Nanobody substitutions against limonene-1,2-epoxide hydrolase

The starting design was a 118-residue nanobody (VHH) modelled against limonene-1,2-epoxide hydrolase from Comamonadaceae. Every structure and outcome here was computed, and none was measured.

Target sequence: MTTSISNERKMELFRTMARSWHEQDWETCAGLFAPDGILHSVMLAPVVGRQTILDRISKLGGANKQVTLNIERMGVIDGALVVQRVDEITIDGRRGDCPAVGVIEFDGDRIRCWRDYYDRDMLARAAGHDIQKVQP

Starting design: EVQLVESGGGLVQAGGSLRLSCAASGSTSGFNLKRWYRQAPGKQRELVASILSPDNTGYVDSVKGRFTISRDNAENTLYLQMNSLKPEDTAVYYCWDLDLDFSFESYWGQGTQVTVSS

Predicted starting complex, target first:
């Protein structure tokens, strides 16, 4: 039987996620998920399983890259944590911002599903690439 | 690791058509920005067309209405349909792929020659 955690604990877990993401501590990030947890950008197929999530998110690592999840506000709606944030993405010294909203469902003190909503074109621009302009 | 291989280049008379293909191999998520570039002798490599999704494409002005970019995610293949070809379209054409699913790494193909004779 799964015990629900407090709203404050849910928020604390996501603050840990954001800090660990900034530090490129991908093992800690993945460890916040349940073993069968899901990371899901809504326009893509879900990433299922803690190890698969680790393998995918760790690709963001490297000294030439930095991603910071800047939390603007959080709240709990019907047991799910909703996080409004702006992701600051730096690649080879070039910085961009991508607004996102995450909806995070929990199983006890582990993330069952982190579903993200964002605009694909804004993400490409944040990564330094405008669809209409040359950025070799 | 993603590898990109272009095909479909060749010699064609002005006014003709060619269809270029770019096959991607390796792990891809389907979440990527794909582009065609070209480089004529003695010139800088220039963007030709971009595709993020079927409804989100871009073209350089000199090819608008003549070239069409498309992709088939099931086959991991990028296409460029080139119609009403002009001698000025003569170049090596390269495909390019940016993985937007965490890596933010980009990849270049090796290029395919397109020659348009008068």

Numbering is sequential along each chain and follows no antibody scheme. In the binder's CDR3, F102 lay against target W21, L39, R56 and I57, and F104 against target L60, I89, I91, L123 and A127. Binder D101 and E105 formed salt bridges with target R56 and K65, respectively. CDR1 set F31 against target L44, Y118, R120 and L123, while other CDR1, CDR2 and framework residues lined the target from R120 to V134. Each design was made from, and compared with, the best so far, called the baseline.

1. The first design carried L52->F/D101->G. In CDR2, L52 had rested on target R120 and D121, while D101 in CDR3 had paired with target R56. The variant looked like a worse predicted binder than the baseline and was dropped. F52 touched target R120 and I131, G101 held no steady contact, and binder F102 left target W21. This design alone could not assign the loss to either substitution.

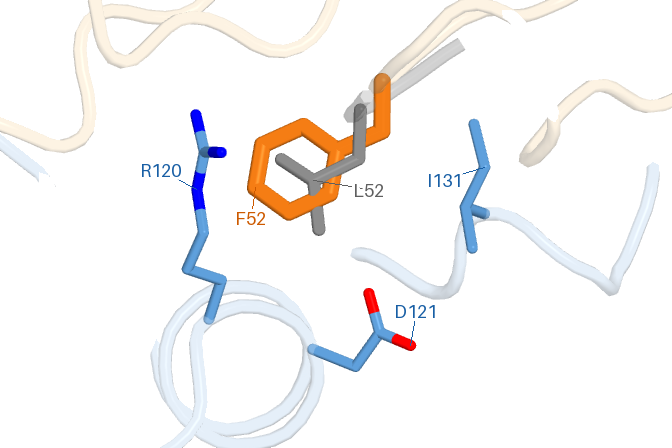
L52->F with target R120, D121 and I131, showing the old side chain in gray, the new one in orange and target residues in blue. In every panel, a dashed line is a polar contact in that particular model; a bond that most other predictions lack is treated as absent in the text.

2. D101->Q put a neutral amide in place of the carboxylate paired with target R56. The substitution was predicted to make the nanobody bind about as before and was not kept. Q101 leaned on target L44, and binder F102 exchanged target W21 for V47. The salt bridge seemed dispensable, or else the new packing offset its loss.

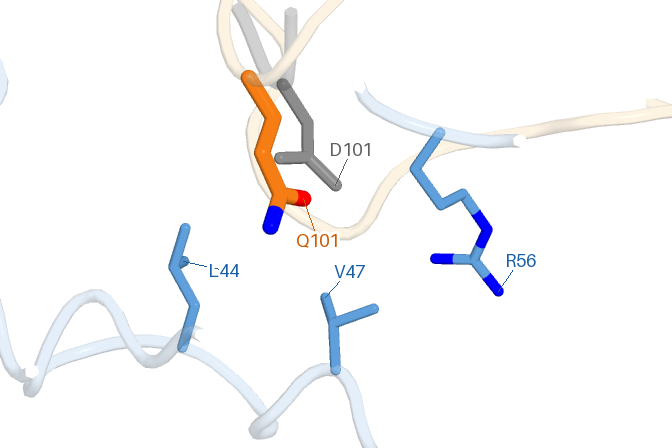
D101->Q with target L44, V47 and R56.

3. L33->K/L100->N replaced leucines that had touched target H129 from CDR1 and target A124 from CDR3. The takeaway was that predicted binding deteriorated sharply, so the baseline stood. The variant could not be placed reliably on the target. Burying a charge or an amide where leucine had sat was plausibly costly, though the effects were not separated.

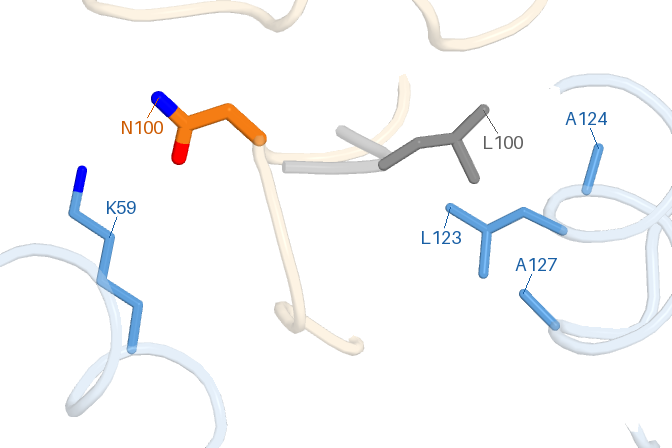
L100->N, with the variant laid onto the earlier pose, near target K59, L123, A124 and A127.

4. F31->Y added a hydroxyl to the CDR1 ring lying among target L44, Y118, R120 and L123. In the prediction, the variant looked like neither a better nor a worse binder, and F31 stayed. Y31 kept its packing only with target L44 but gained a backbone hydrogen bond to target R120. Binder L100 picked up target R120 and L123, which may have compensated.

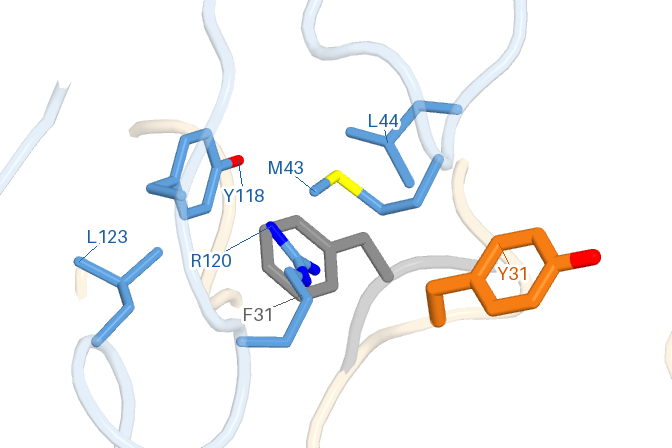
F31->Y with target M43, L44, Y118, R120 and L123.

5. L52->F alone enlarged the CDR2 side chain resting on target R120 and D121. It was predicted to make the nanobody bind far better, and this design became the baseline. The pose shifted, and F52 also reached target A124 and H129. Binder S50 and N56 gained hydrogen bonds to target H129, and binder R35 to the backbone of target G128, while binder W96 and L98 left H129. The broad ring probably fitted better between the target's helix and the following loop. The comparison also implicated G101 in design 1.

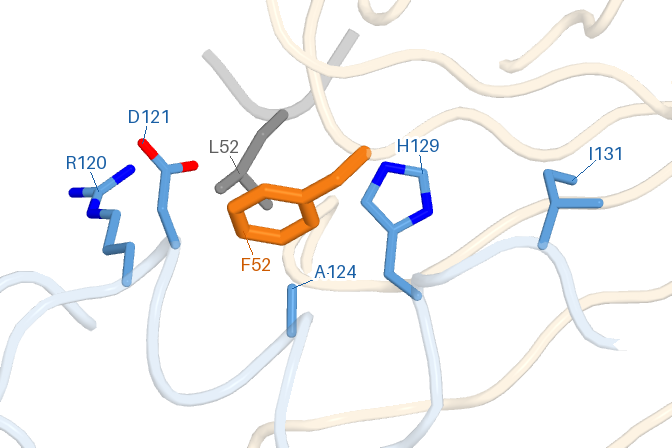
L52->F with target R120, D121, A124, H129 and I131.

6. L98->F put a ring at a CDR3 position that had only grazed target I91 and A127. Predicted binding deteriorated sharply, and the design was dropped. F98 met target A127 and H129, but the pose moved and binder F31 lost its packing on target Y118, R120 and L123. The rigid ring may have been too bulky to fit without displacing its neighbours.

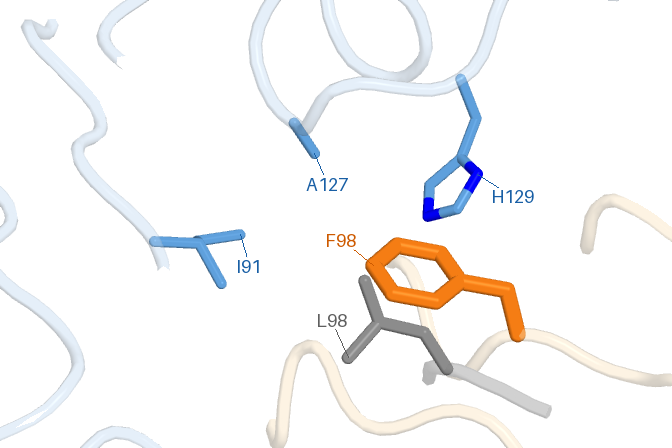
L98->F with target I91, A127 and H129.

7. The next design carried L33->I/D101->G. L33 had touched target H129, while D101 lay on target L44 and held target R56 by a salt bridge and a backbone hydrogen bond. The variant looked like a far worse predicted binder and was set aside. I33 spread over target A124, A127 and H129, but G101 scarcely reached its former partners, and binder F102 lost target W21, L39 and D116. As in design 1, glycine may have loosened the loop presenting F102.

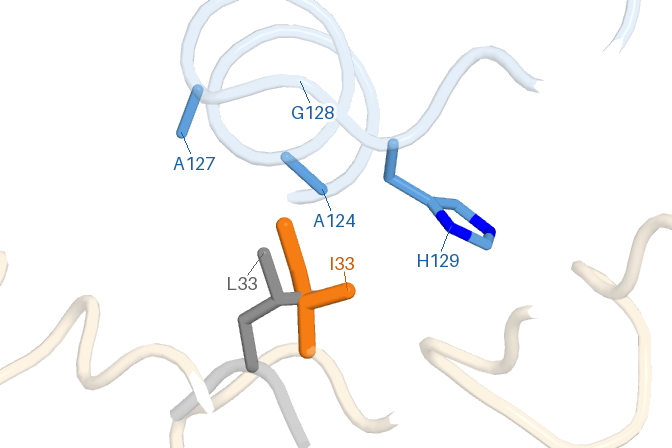
L33->I with target A124, A127, G128 and H129.

8. L33->I/L98->M changed the CDR1 leucine on target H129 and the CDR3 leucine skimming target I91 and A127. The pair was predicted to make the nanobody bind better and joined F52 in the baseline. I33 covered target A124, A127 and H129, and M98 settled against target I91 and A127. Branched isoleucine and flexible methionine probably filled this largely nonpolar patch more closely, although neither was tested alone.

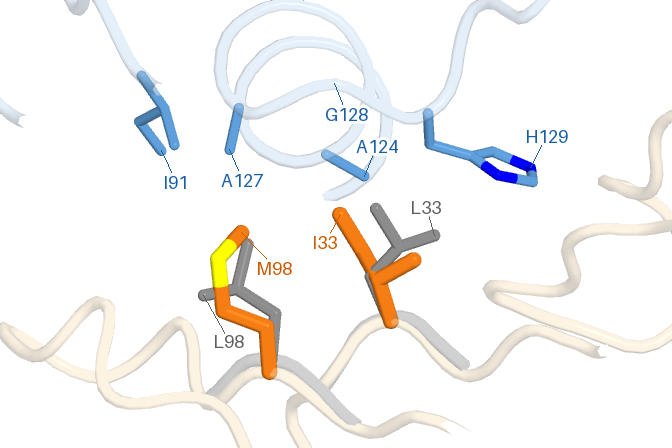
L33->I/L98->M with target I91, A124, A127, G128 and H129.

9. I33->T put a smaller, polar side chain where isoleucine had covered target A124, A127 and H129. The takeaway was a large fall in predicted binding, and I33 stayed. In a shifted pose, T33 touched target I131 instead, and binder S50 and F52 both lost target H129. Nonpolar bulk at position 33 seemed to help seat the neighbouring CDR2.

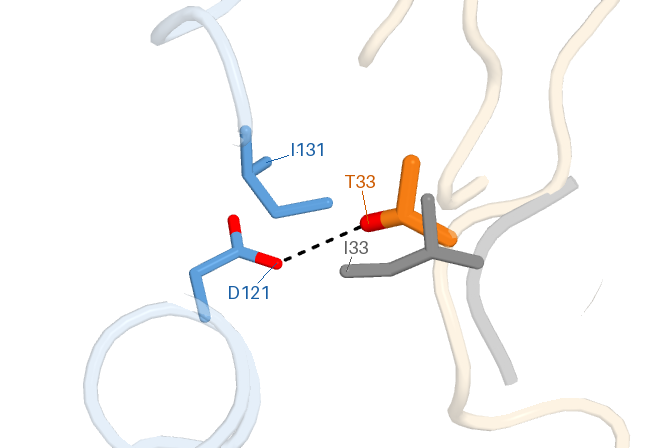
I33->T, with the old binder laid onto the new pose, near target D121 and I131.

10. L100->T shortened the CDR3 side chain resting on target A124. The modelled variant looked like a far worse binder and was dropped. T100 hydrogen-bonded to target R120, but binder F31 lost target Y118 and L123, and binder D101 lost its backbone bond to target R56. The polar contact apparently could not replace leucine's packing.

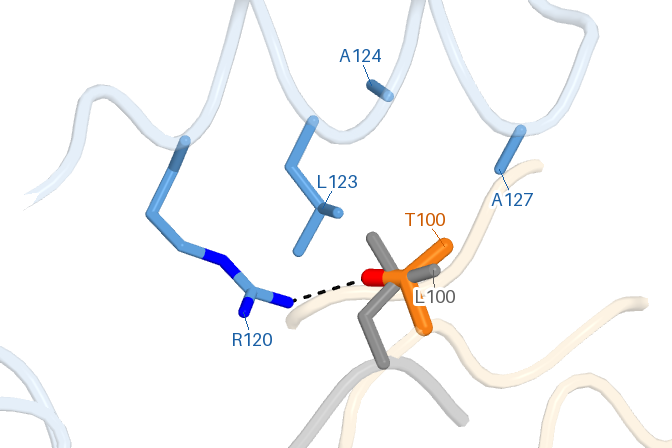
L100->T with target R120, L123, A124 and A127.

11. D101->N removed the charge but preserved the shape of the residue touching target L44 and R56. The nanobody was predicted to bind no differently, so D101 stayed. N101 retained the packing and the backbone hydrogen bond, while binder D99 took over the salt bridge to target R56. A charge at position 101 again seemed optional.

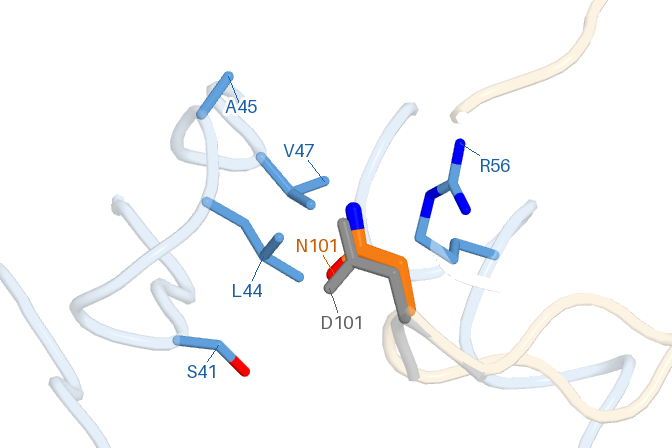
D101->N with target S41, L44, A45, V47 and R56.

12. S53->R/S103->M enlarged serines that had made only glancing contact, S53 in CDR2 with target D121 and S103 in CDR3 with target R56, K59 and L60. Predicted binding deteriorated greatly, and neither was kept. R53 formed a salt bridge with target D121, and M103 lay along target R56, I57, K59 and L60. However, binder F31 lost target L44, Y118 and L123, suggesting that the new contacts came at the expense of established packing.

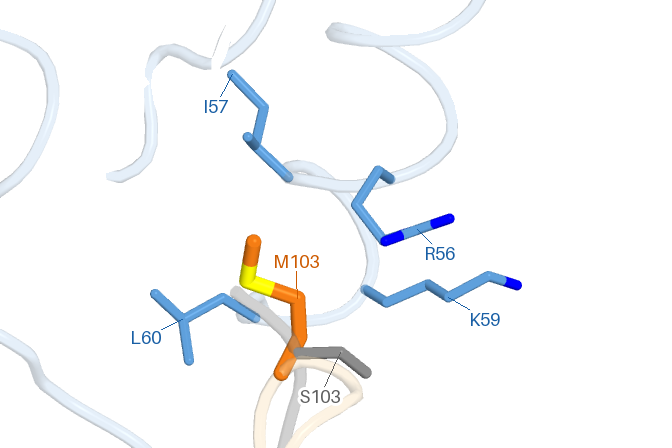
S103->M with target R56, I57, K59 and L60.

13. M98->F/E105->Y introduced rings in CDR3, where M98 had touched target I91 and A127 and E105 had leaned on target K59. The variant looked like a far worse predicted binder, and the baseline stood. F98 exchanged target I91 for H129, Y105 found no lasting partner, and binder R35 lost its bond to target G128. The pose shifted, as in design 6, making F98 a suspect without clearing Y105.

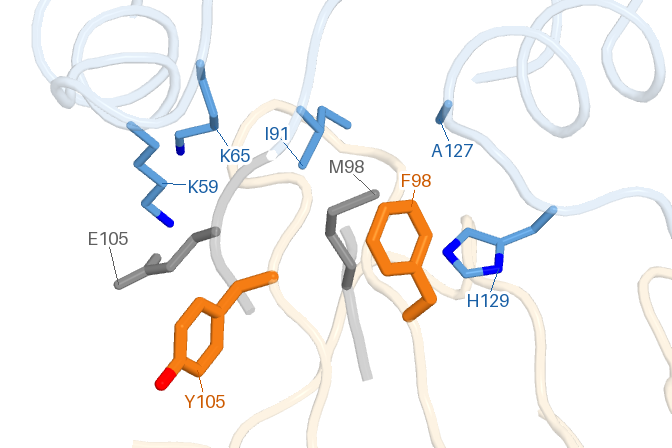
M98->F/E105->Y with target K59, K65, I91, A127 and H129.

14. L100->I moved the branch point of the side chain on target A124. It was predicted to leave binding about the same and was not adopted. I100 touched target L123 as well as A124, while binder F52 lost target D121. Set beside threonine, this suggested that size and nonpolar character mattered more here than branching.

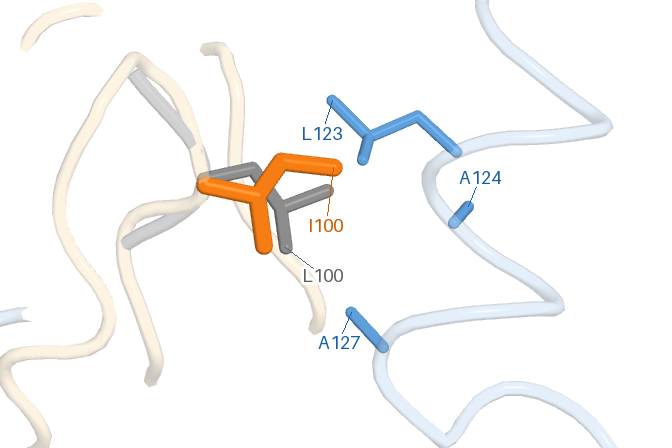
L100->I with target L123, A124 and A127.

15. D101->Y placed a large ring where aspartate had met target L44 and R56. The takeaway was that predicted binding held steady, and the baseline remained. Y101 lay against target S41, L44, A45 and V47, hydrogen-bonded to the backbone of S41 and A45, and kept its own backbone bond to R56. Binder D99 again supplied the salt bridge. The contacts did not explain why the extra packing brought no gain.

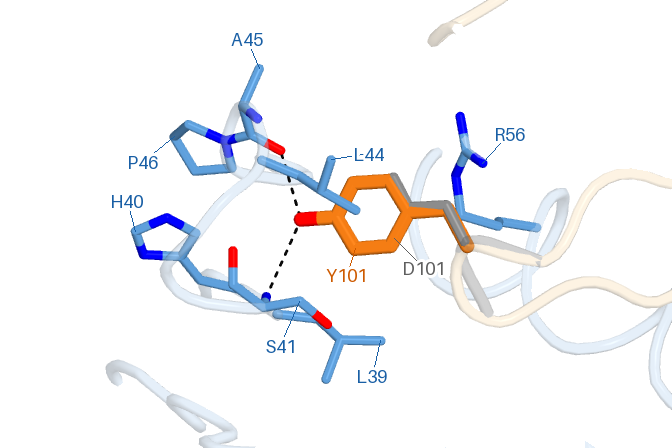
D101->Y with target L39, H40, S41, L44, A45, P46 and R56.

16. N56->T/F104->Y altered CDR2 and CDR3. Binder N56 had hydrogen-bonded to target D121 and H129, and F104 had nestled among target L60, V67, I89, I91 and A127. The pair was predicted to make the nanobody bind worse and was dropped. T56 kept the backbone bond to target H129 but lost the side-chain bonds, while Y104 lost target A127. Either the missing amide or a hydroxyl in a nonpolar pocket could have been responsible.

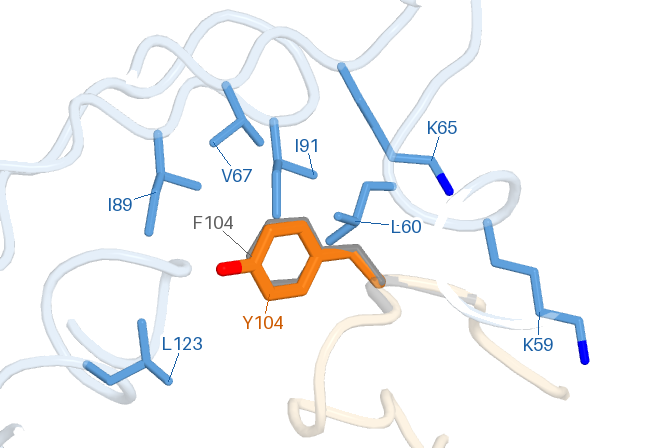
F104->Y with target K59, L60, K65, V67, I89, I91 and L123.

17. R35->L removed the CDR1 guanidinium that had hydrogen-bonded to the backbone of target G128. Predicted binding fell steeply, so R35 stayed. L35 made no stable contact, and binder S50 and N56 lost hydrogen bonds to target H129. Arginine's reach and donor groups probably held this target loop against the binder.

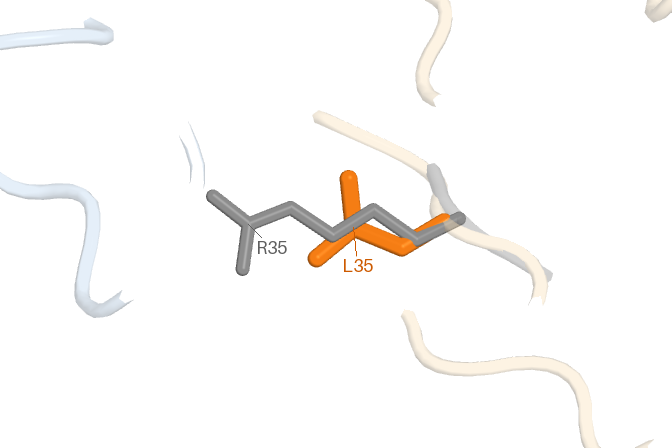
R35->L, with the old binder laid onto the new pose and no target residue near enough to draw.

18. R35->A/S103->F truncated the arginine bonded to target G128 and enlarged the serine brushing target R56, K59 and L60. The modelled variant looked like a far worse binder and was dropped. A35 had no steady partner, and binder F52 lost target H129. F103 lay on target R56, I57 and L60, while binder F102 left target W21 and L39. Design 17 suggested that losing arginine could have sufficed, though F103 may have contributed.

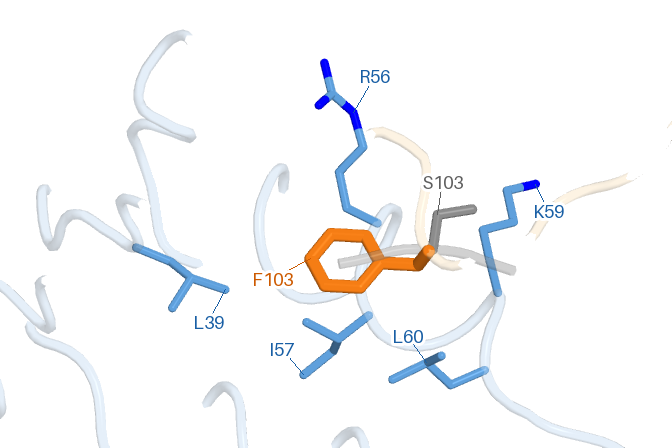
S103->F with target L39, R56, I57, K59 and L60.

The best design overall was design 8, carrying L33->I/L52->F/L98->M. It was predicted to bind far better than the start, with a confidently modelled interface.

Final design: EVQLVESGGGLVQAGGSLRLSCAASGSTSGFNIKRWYRQAPGKQRELVASIFSPDNTGYVDSVKGRFTISRDNAENTLYLQMNSLKPEDTAVYYCWDMDLDFSFESYWGQGTQVTVSS

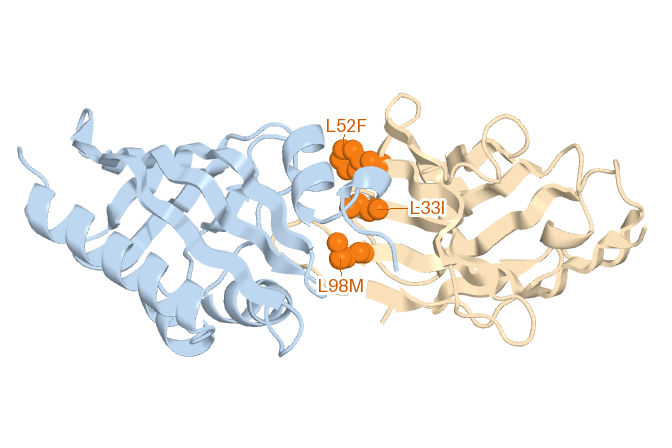
The final complex, with the target in pale blue, the binder in pale orange and the side chains changed from the start as orange spheres.

The predictions favored close nonpolar packing around target A124, A127 and H129. On the binder, that meant phenylalanine at 52, isoleucine at 33 together with methionine at 98, and leucine or isoleucine at 100. Hydrogen bonds from binder R35, S50 and N56 to target G128 and H129 completed this patch. Aromatic rings carried much of the rest: binder F31 against target L44, Y118, R120 and L123, F102 against target W21 and L39, and F104 among target L60, V67, I89 and I91. Binder position 31 also tolerated tyrosine, and position 101 accepted acidic, amide or aromatic side chains.

The predictions disfavored glycine at binder position 101, polar residues at 33 or 100, phenylalanine at 98 and loss of R35. Bulky residues at 103 and the substitutions at 53, 56, 104 and 105 appeared only in losing pairs, so their individual effects remained uncertain. New local contacts often failed to help when they came with lost packing at binder F31 or F102, or a looser hold on the target's H129 loop.